The target is an excisionase from Bacillota, or possibly one domain of it: MAKSIEDLSTKFLLTFEESSIYFGIGKNKLRNMANYSNTPPDWVVHNGNKTLIKRVLLEKYLLNAETI

The starting binder is a 125-residue nanobody: DVQLVESGGGLVQPGGSLRLSCAASGFTISSYIMGWFRQAPGKEREFIGAINRSGSFAYYAISERGRFTISRDNSKNTLYLQMNSLRPEDTAVYYCAAVKSVKYSPSYPYEYDYWGQGTLVTVSS

Structure prediction before any mutation:
């Protein structure tokens, strides 16, 4: 079930699908950004086989980036 | 002298649309993250949204998603706010603001170094 943006705004960690809904960016684009280099960005968390996104840090990253 | 000047405010009927402009002088907005805020009488300044330096990503307050669109034209040194489906509660003075980088959150007014004087938007029959 898709979560509302209001519900997502209270979560510290988001999945790629949740991040796609929250930020309005395609899942594949987010995955590409997360895997761009061998060193994961500070907004990425690996929990076993699962990759999660630190919502506040991705927000800051996207605004501070020159382009996406 | 760094200056931000908002324009395009005025009286509009509920359900209407309005496009605000924010013209910068004394600096080039292409190096800045730009934000929009508003302040209704007797209320605190409220974050609307912010847009990155190239304009490739904009972030909006949750309450404003779907109705407002932030854009920028760096060649004209101008920031825009397109407001649709306006309601009486959107009545406020609208401010643009600029900062080189966001340290904590774009929603915090203290993040921004430069501010415009504001343009009044009134939504009323």
């Amino acid at each position: 079930m898709a979560k509302s943006i209001e519900d997502l705004s209270t979560k510290f960690l988001l999945t790629f699908e949740e991040s796609s809904i929250y930020f309005g960016i395609g899942k594949n684009k987010l995955r590409n950004m997360a895997n761009y280099s061998n060193t994961p960005p500070d907004w990425v968390v690996h929990n076993g086989n699962k990759t999660l996104i630190k919502r506040v840090l991705l927000e800051k990253y996207l605004l501070n980036a020159e382009t996406i | 002298d760094v200056q931000l000047v908002e324009s395009g405010g005025g009286l509009v009927q509920p359900g209407g649309s309005l496009r605000l402009s924010c013209a910068a002088s004394g600096f080039t907005i292409s190096s800045y993250i730009m934000g929009w805020f508003r302040q209704a009488p007797g209320k605190e300044r409220e974050f609307i949204g912010a847009i990155n330096r190239s304009g490739s990503f904009a972030y909006y307050a949750i309450s404003e998603r779907g109705r407002f669109t932030i854009s920028r034209d760096n060649s004209k040194n101008t920031l825009y706010l397109q407001m649709n489906s306006l309601r009486p509660e959107d009545t406020a003075v609208y401010y643009c603001a600029a900062v080189k980088s966001v340290k904590y959150s774009p929603s915090y007014p203290y993040e921004y170094d430069y501010w415009g004087q504001g343009t009044l938007v009134t939504v009323s029959s």

The site combines helical target residues, including I5, S9, Y22, F23 and E59 through N64, with loop residue I25 and the tail from A65 to I68. The binder's CDR2 runs along that tail and sets F57 against a hydrophobic patch, while CDR1 and CDR3 meet target L63 and N64. Numbering is sequential along each chain and follows no antibody scheme. All structures and binding outcomes here come from computation, not experiment. Each variant is made from the best design so far, the parent sequence, and compared with it.

Variant R53N shows a predicted loss in affinity. In CDR2, R53 lies against target E66, forms a salt bridge with it and hydrogen bonds to the backbone of target N64. Asparagine is neutral and much shorter, so the missing charge and reach are a likely cause, although the variant has no reliably modelled pose.

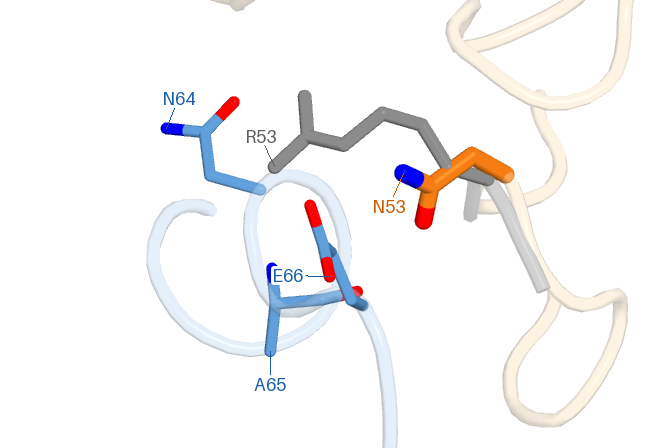
R53N beside target N64, A65 and E66, with the old side chain in gray, the new one in orange and target residues in blue. Here and below, any dashes link polar atoms that lie close in one sampled model; the description keeps to bonds found in a majority of the models.

With K103Y, the complex is predicted to stay about as strong as before. K103, in CDR3, only grazes target K60, and with tyrosine there the binder backbone hydrogen bonds to that residue. Such a bond needs no aromatic ring, and it brings no clear benefit here. The lysine stays.

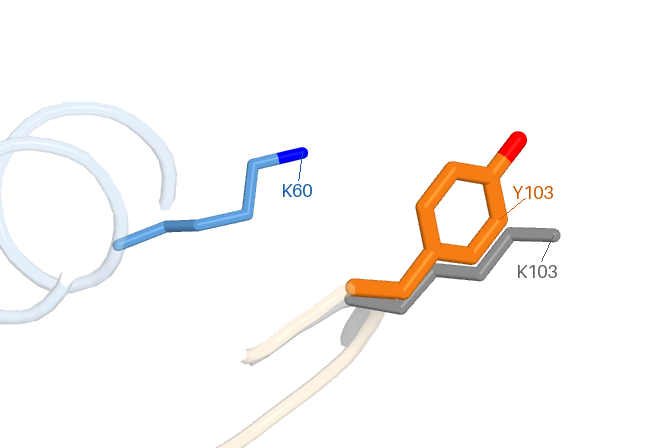
K103Y beside target K60.

The pair I51F/S56Y underperforms the parent sequence by a wide computed margin. In CDR2, I51 hardly reaches target L63, while S56 rests against target T67 and hydrogen bonds to the I68 backbone. Two new aromatic rings may crowd the loop, but the variant cannot be placed with confidence and neither substitution can be singled out.

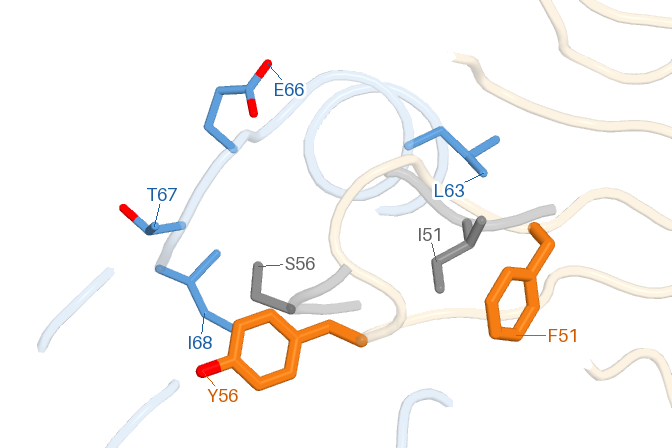
I51F and S56Y with target L63, E66, T67 and I68.

The Y59H variant is predicted to perform on par with the parent sequence. Y59, in CDR2, hydrogen bonds to target Y22 and E59 and packs against both, as well as L63. Histidine keeps the E59 bond and the packing with Y22 and E59, but gives up the rest. Elsewhere, binder I62 gains contact with target E6, while binder S54 loses its backbone-to-backbone bond with target E66 and its packing against T67. The substitution is not kept.

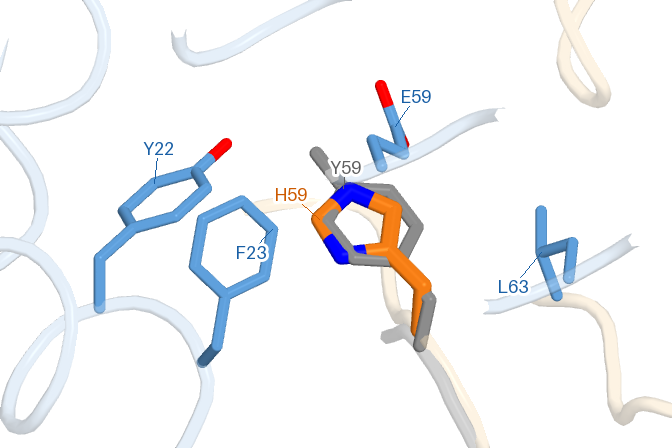
Y59H among target Y22, F23, E59 and L63.

For S54H/K103Q, the calculation gives a loss in affinity. S54 holds CDR2 close to the target's tail, bonding to the E66 backbone and touching T67, whereas binder K103 has only a marginal contact with target K60. That makes the bulkier histidine my first suspect, but the substitutions come together and no dependable pose is available to check.

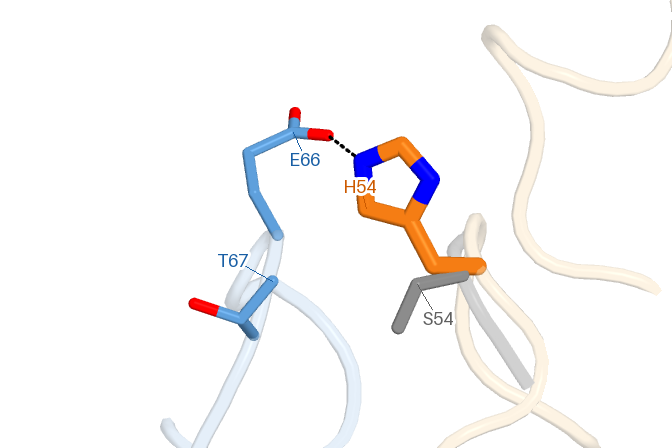
S54H beside target E66 and T67.

Owing to R53T/P106L, the modelled complex weakens sharply. Threonine cannot reproduce the salt bridge from binder R53 to target E66, and leucine replaces a CDR3 proline that sits against target L63. Two loops are altered at once and the binding geometry is uncertain, so this variant alone cannot apportion the damage.

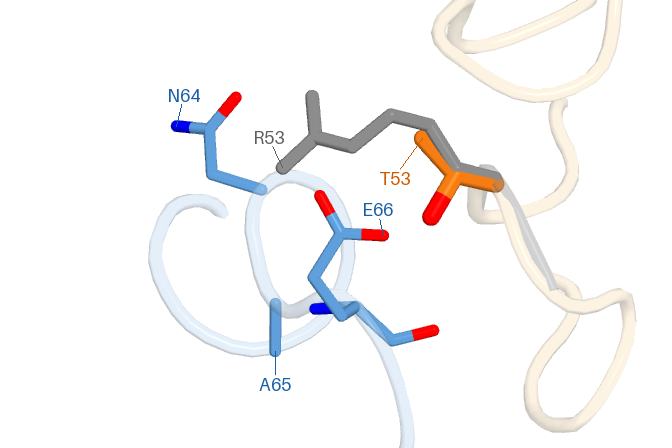
R53T, with the variant laid onto the parent's pose, near target N64, A65 and E66.

N52R underperforms the parent sequence in the prediction. N52, in CDR2, tucks against target L63 and hydrogen bonds to the backbone of target L62, near the end of the helix. A short amide suits such a close approach, and arginine is probably too long, though no trustworthy pose shows where it would go.

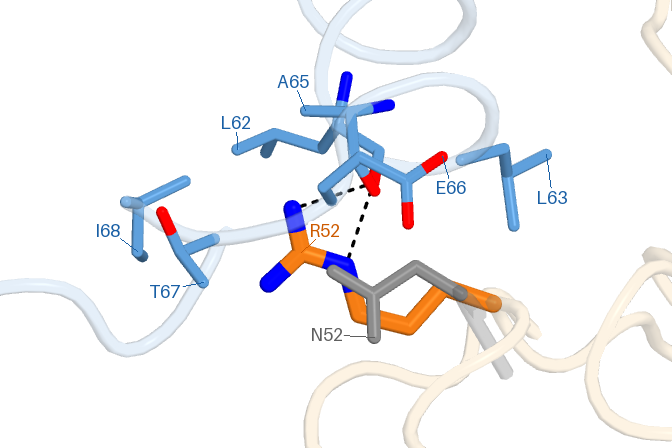
N52R with target L62, L63 and A65 through I68.

On its own, P106L is expected to perform far worse than the parent sequence, so it is enough for a large loss even with binder R53 intact. Leucine is hydrophobic and might seem a fair partner for target L63, yet the variant finds no convincing placement. I infer that proline's compact ring, or its restraint on the CDR3 backbone, matters more than hydrophobicity alone.

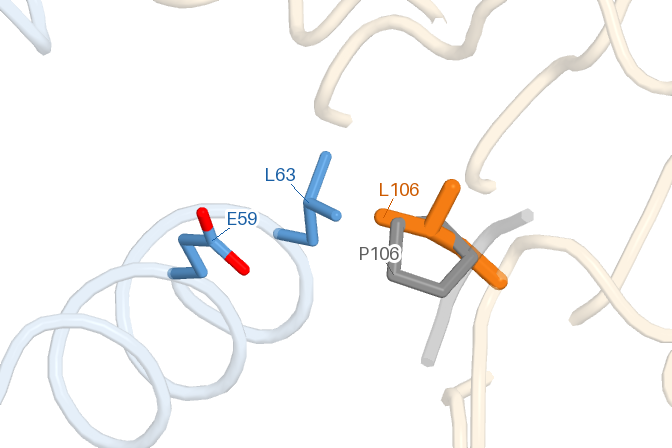
P106L near target E59 and L63.

Variant N52Y/Y59T gives a large predicted loss in affinity. A bulky ring replaces the small binder amide beside target L62 and L63, and a short threonine replaces the tyrosine that spans target Y22, E59 and L63. Crowding at one position and lost reach at the other are both plausible, and the unresolved complex does not distinguish them.

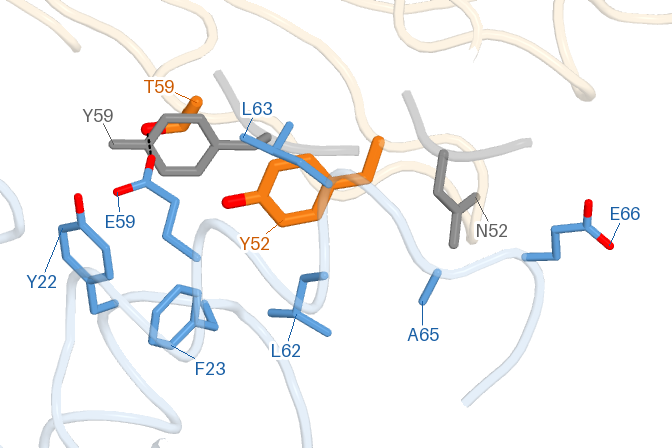
N52Y and Y59T with target residues including Y22, E59, L62 and L63.

With S56N, the modelled complex strengthens. Asparagine preserves the serine's packing against target T67 and its bond to the I68 backbone, then adds a hydrogen bond to T67 and packing against I68. The slightly longer polar side chain seems well matched to the tail. Farther away, binder Y59 picks up target F23 and binder I62 picks up target E6. S56N enters the parent sequence.

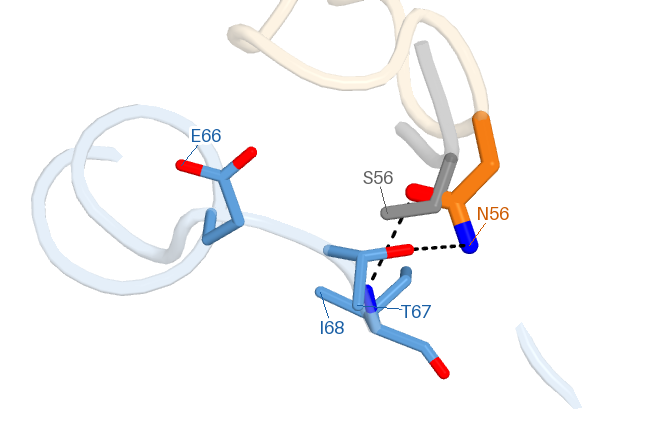
S56N beside target E66, T67 and I68.

Set against this new parent, S54Y/S101Y falls far behind in predicted binding. Binder S54 now hydrogen bonds to target T67 as well as the E66 backbone, while S101 in CDR3 merely brushes target N64. Tyrosine may not fit where serine approaches the tail so closely, but without a credible pose or separate substitutions, position 101 could also be responsible.

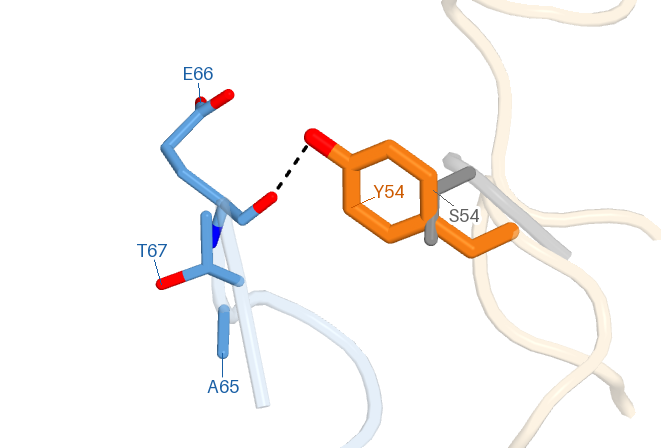
S54Y near target A65, E66 and T67.

The N52M variant is computed to perform much worse than the parent sequence. In this parent, N52 packs against target L63 without its earlier bond to the L62 backbone, so that bond cannot explain the result. Methionine gives no secure pose. Like arginine and tyrosine, it is larger than asparagine, which suggests that space at binder position 52 is limited.

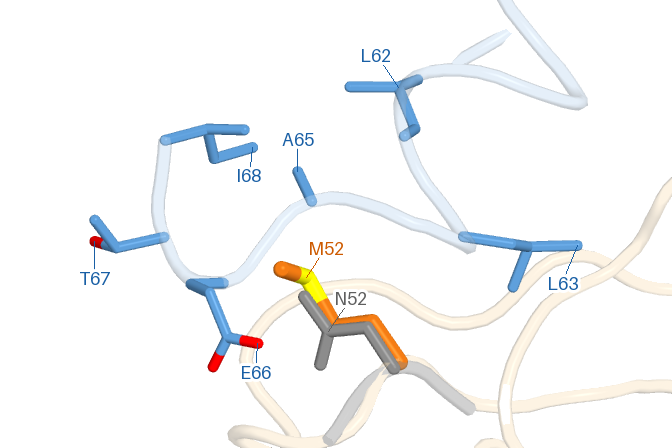
N52M with target L62, L63 and A65 through I68.

For F57M/Y104Q, the prediction is a steep loss in affinity. Binder F57 nestles among target F23, I25, L62, L63 and I68, while Y104 in CDR3 only skims target K60. Flexible methionine would probably cover that hydrophobic patch less well than a broad, rigid ring. The variant's placement is unreliable, however, and losing Y104 may also disturb its own loop.

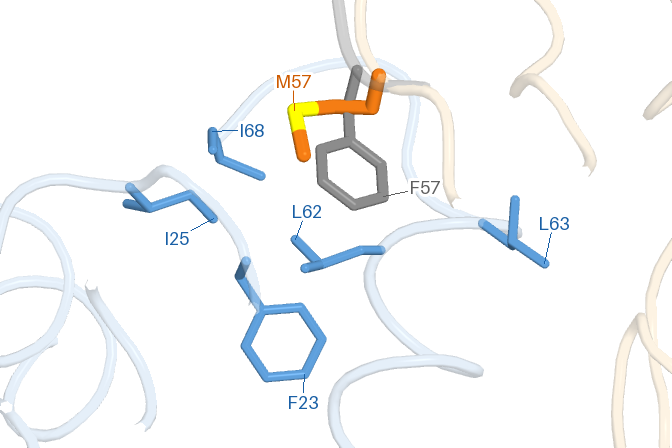
F57M among target F23, I25, L62, L63 and I68.

Owing to I51N, the complex is predicted to weaken. Both side chains make only glancing contact with target L63, and the losses appear elsewhere: binder A50 comes away from target L63, and binder Y59 from target F23. Isoleucine at this position commonly packs into the nanobody itself, so a polar replacement may loosen the support for CDR2.

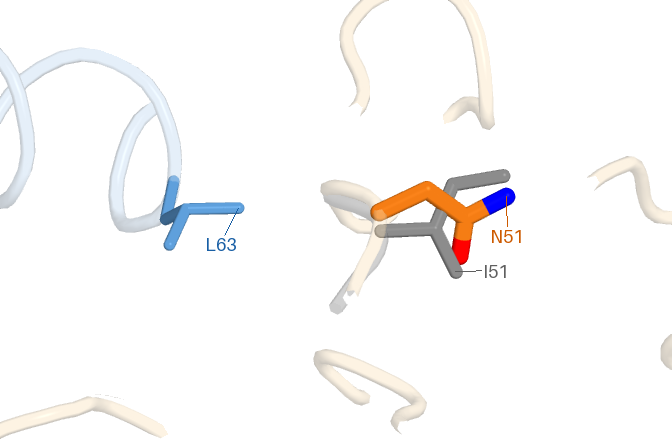
I51N near target L63.

V102L outperforms the parent sequence in the calculation. V102, in CDR3, hydrogen bonds through its backbone to target N64. Leucine retains that bond and also packs against target L63. Its extra carbon of reach apparently extends the hydrophobic cover around a residue that the binder already approaches from several sides. V102L is carried forward with S56N.

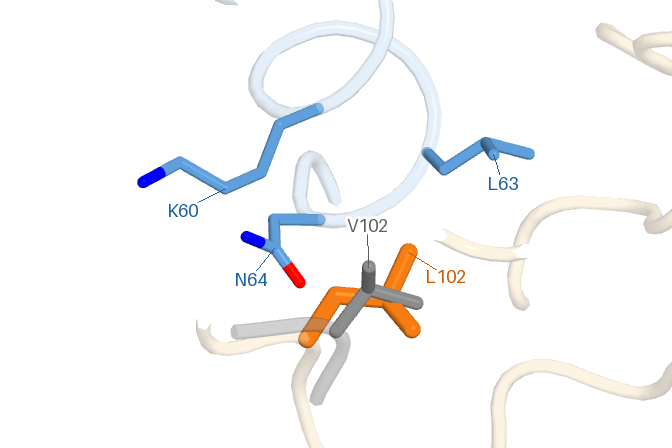
V102L with target K60, L63 and N64.

The Y59L/S107Y variant is predicted to perform better than the parent sequence. Binder L59 still packs against target E59 and L63, but lacks the tyrosine's hydrogen bonds and its contacts with target Y22 and F23. In CDR3, where S107 has no steady partner, Y107 lies against target E59 and hydrogen bonds to it. Binder I62 loses contact with target Y22, and binder P106 with target E59. One tyrosine may be taking over the glutamate from the other, but neither substitution is tested alone. Both are kept.

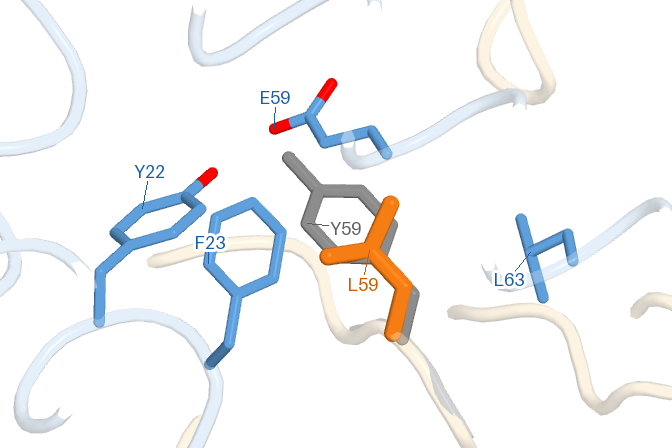
Y59L among target Y22, F23, E59 and L63.

Variant S54Q/L102T shows a large computed loss in affinity. Binder Q54 still touches target T67 and reaches the I68 backbone, but forfeits the serine's hydrogen bonds to E66 and T67. Its neighbours suffer too, as binder R53 stops packing against target E66 and binder N56 lets go of target T67. T102 keeps the backbone bond to target N64 and adds another bond to it, but loses the packing against L63. The new polar contacts apparently do not repay these losses, though each substitution's share is unknown. Neither is kept.

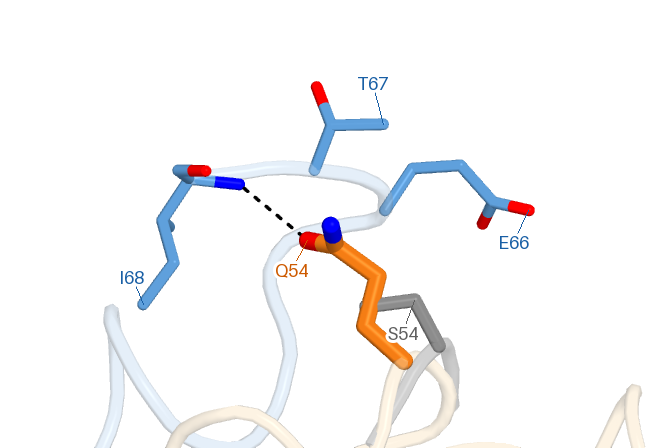
S54Q beside target E66, T67 and I68.

The best design carries S56N/Y59L/V102L/S107Y, has a confidently modelled interface and is predicted to bind far better than the start: DVQLVESGGGLVQPGGSLRLSCAASGFTISSYIMGWFRQAPGKEREFIGAINRSGNFALYAISERGRFTISRDNSKNTLYLQMNSLRPEDTAVYYCAAVKSLKYSPYYPYEYDYWGQGTLVTVSS

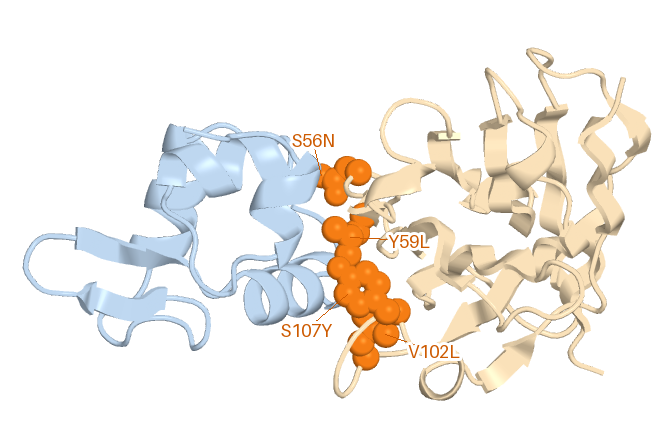
The whole final complex, with the target in pale blue, the binder in pale orange and the S56N/Y59L/V102L/S107Y side chains as orange spheres.

Against this target, the predictions favor a binder that surrounds L63 with closely fitted, mostly nonpolar side chains. Binder I33, A50, N52, F57, L59, L102 and P106 all contribute, with leucine preferred to valine at 102 and the F57 ring extending across the adjacent hydrophobic patch. Along the target's tail, they favor polar complementarity: arginine at binder position 53 for E66, a small serine at 54 against the backbone, and asparagine at 56 for T67 and I68. Target E59 is served well by binder Y107 in combination with L59, while framework I62 and R65 cover the edge of the site around target I5.

The predictions disfavor larger side chains at binder position 52, loss of the charge at 53, a polar residue in place of I51, and leucine in place of P106. Bulk at 54 and removal of the ring at 57 also look risky, although that evidence comes only from paired substitutions. An extra hydrogen bond is not enough in itself, and the single substitutions that improve predicted binding are modest extensions that keep the old contacts while adding new ones.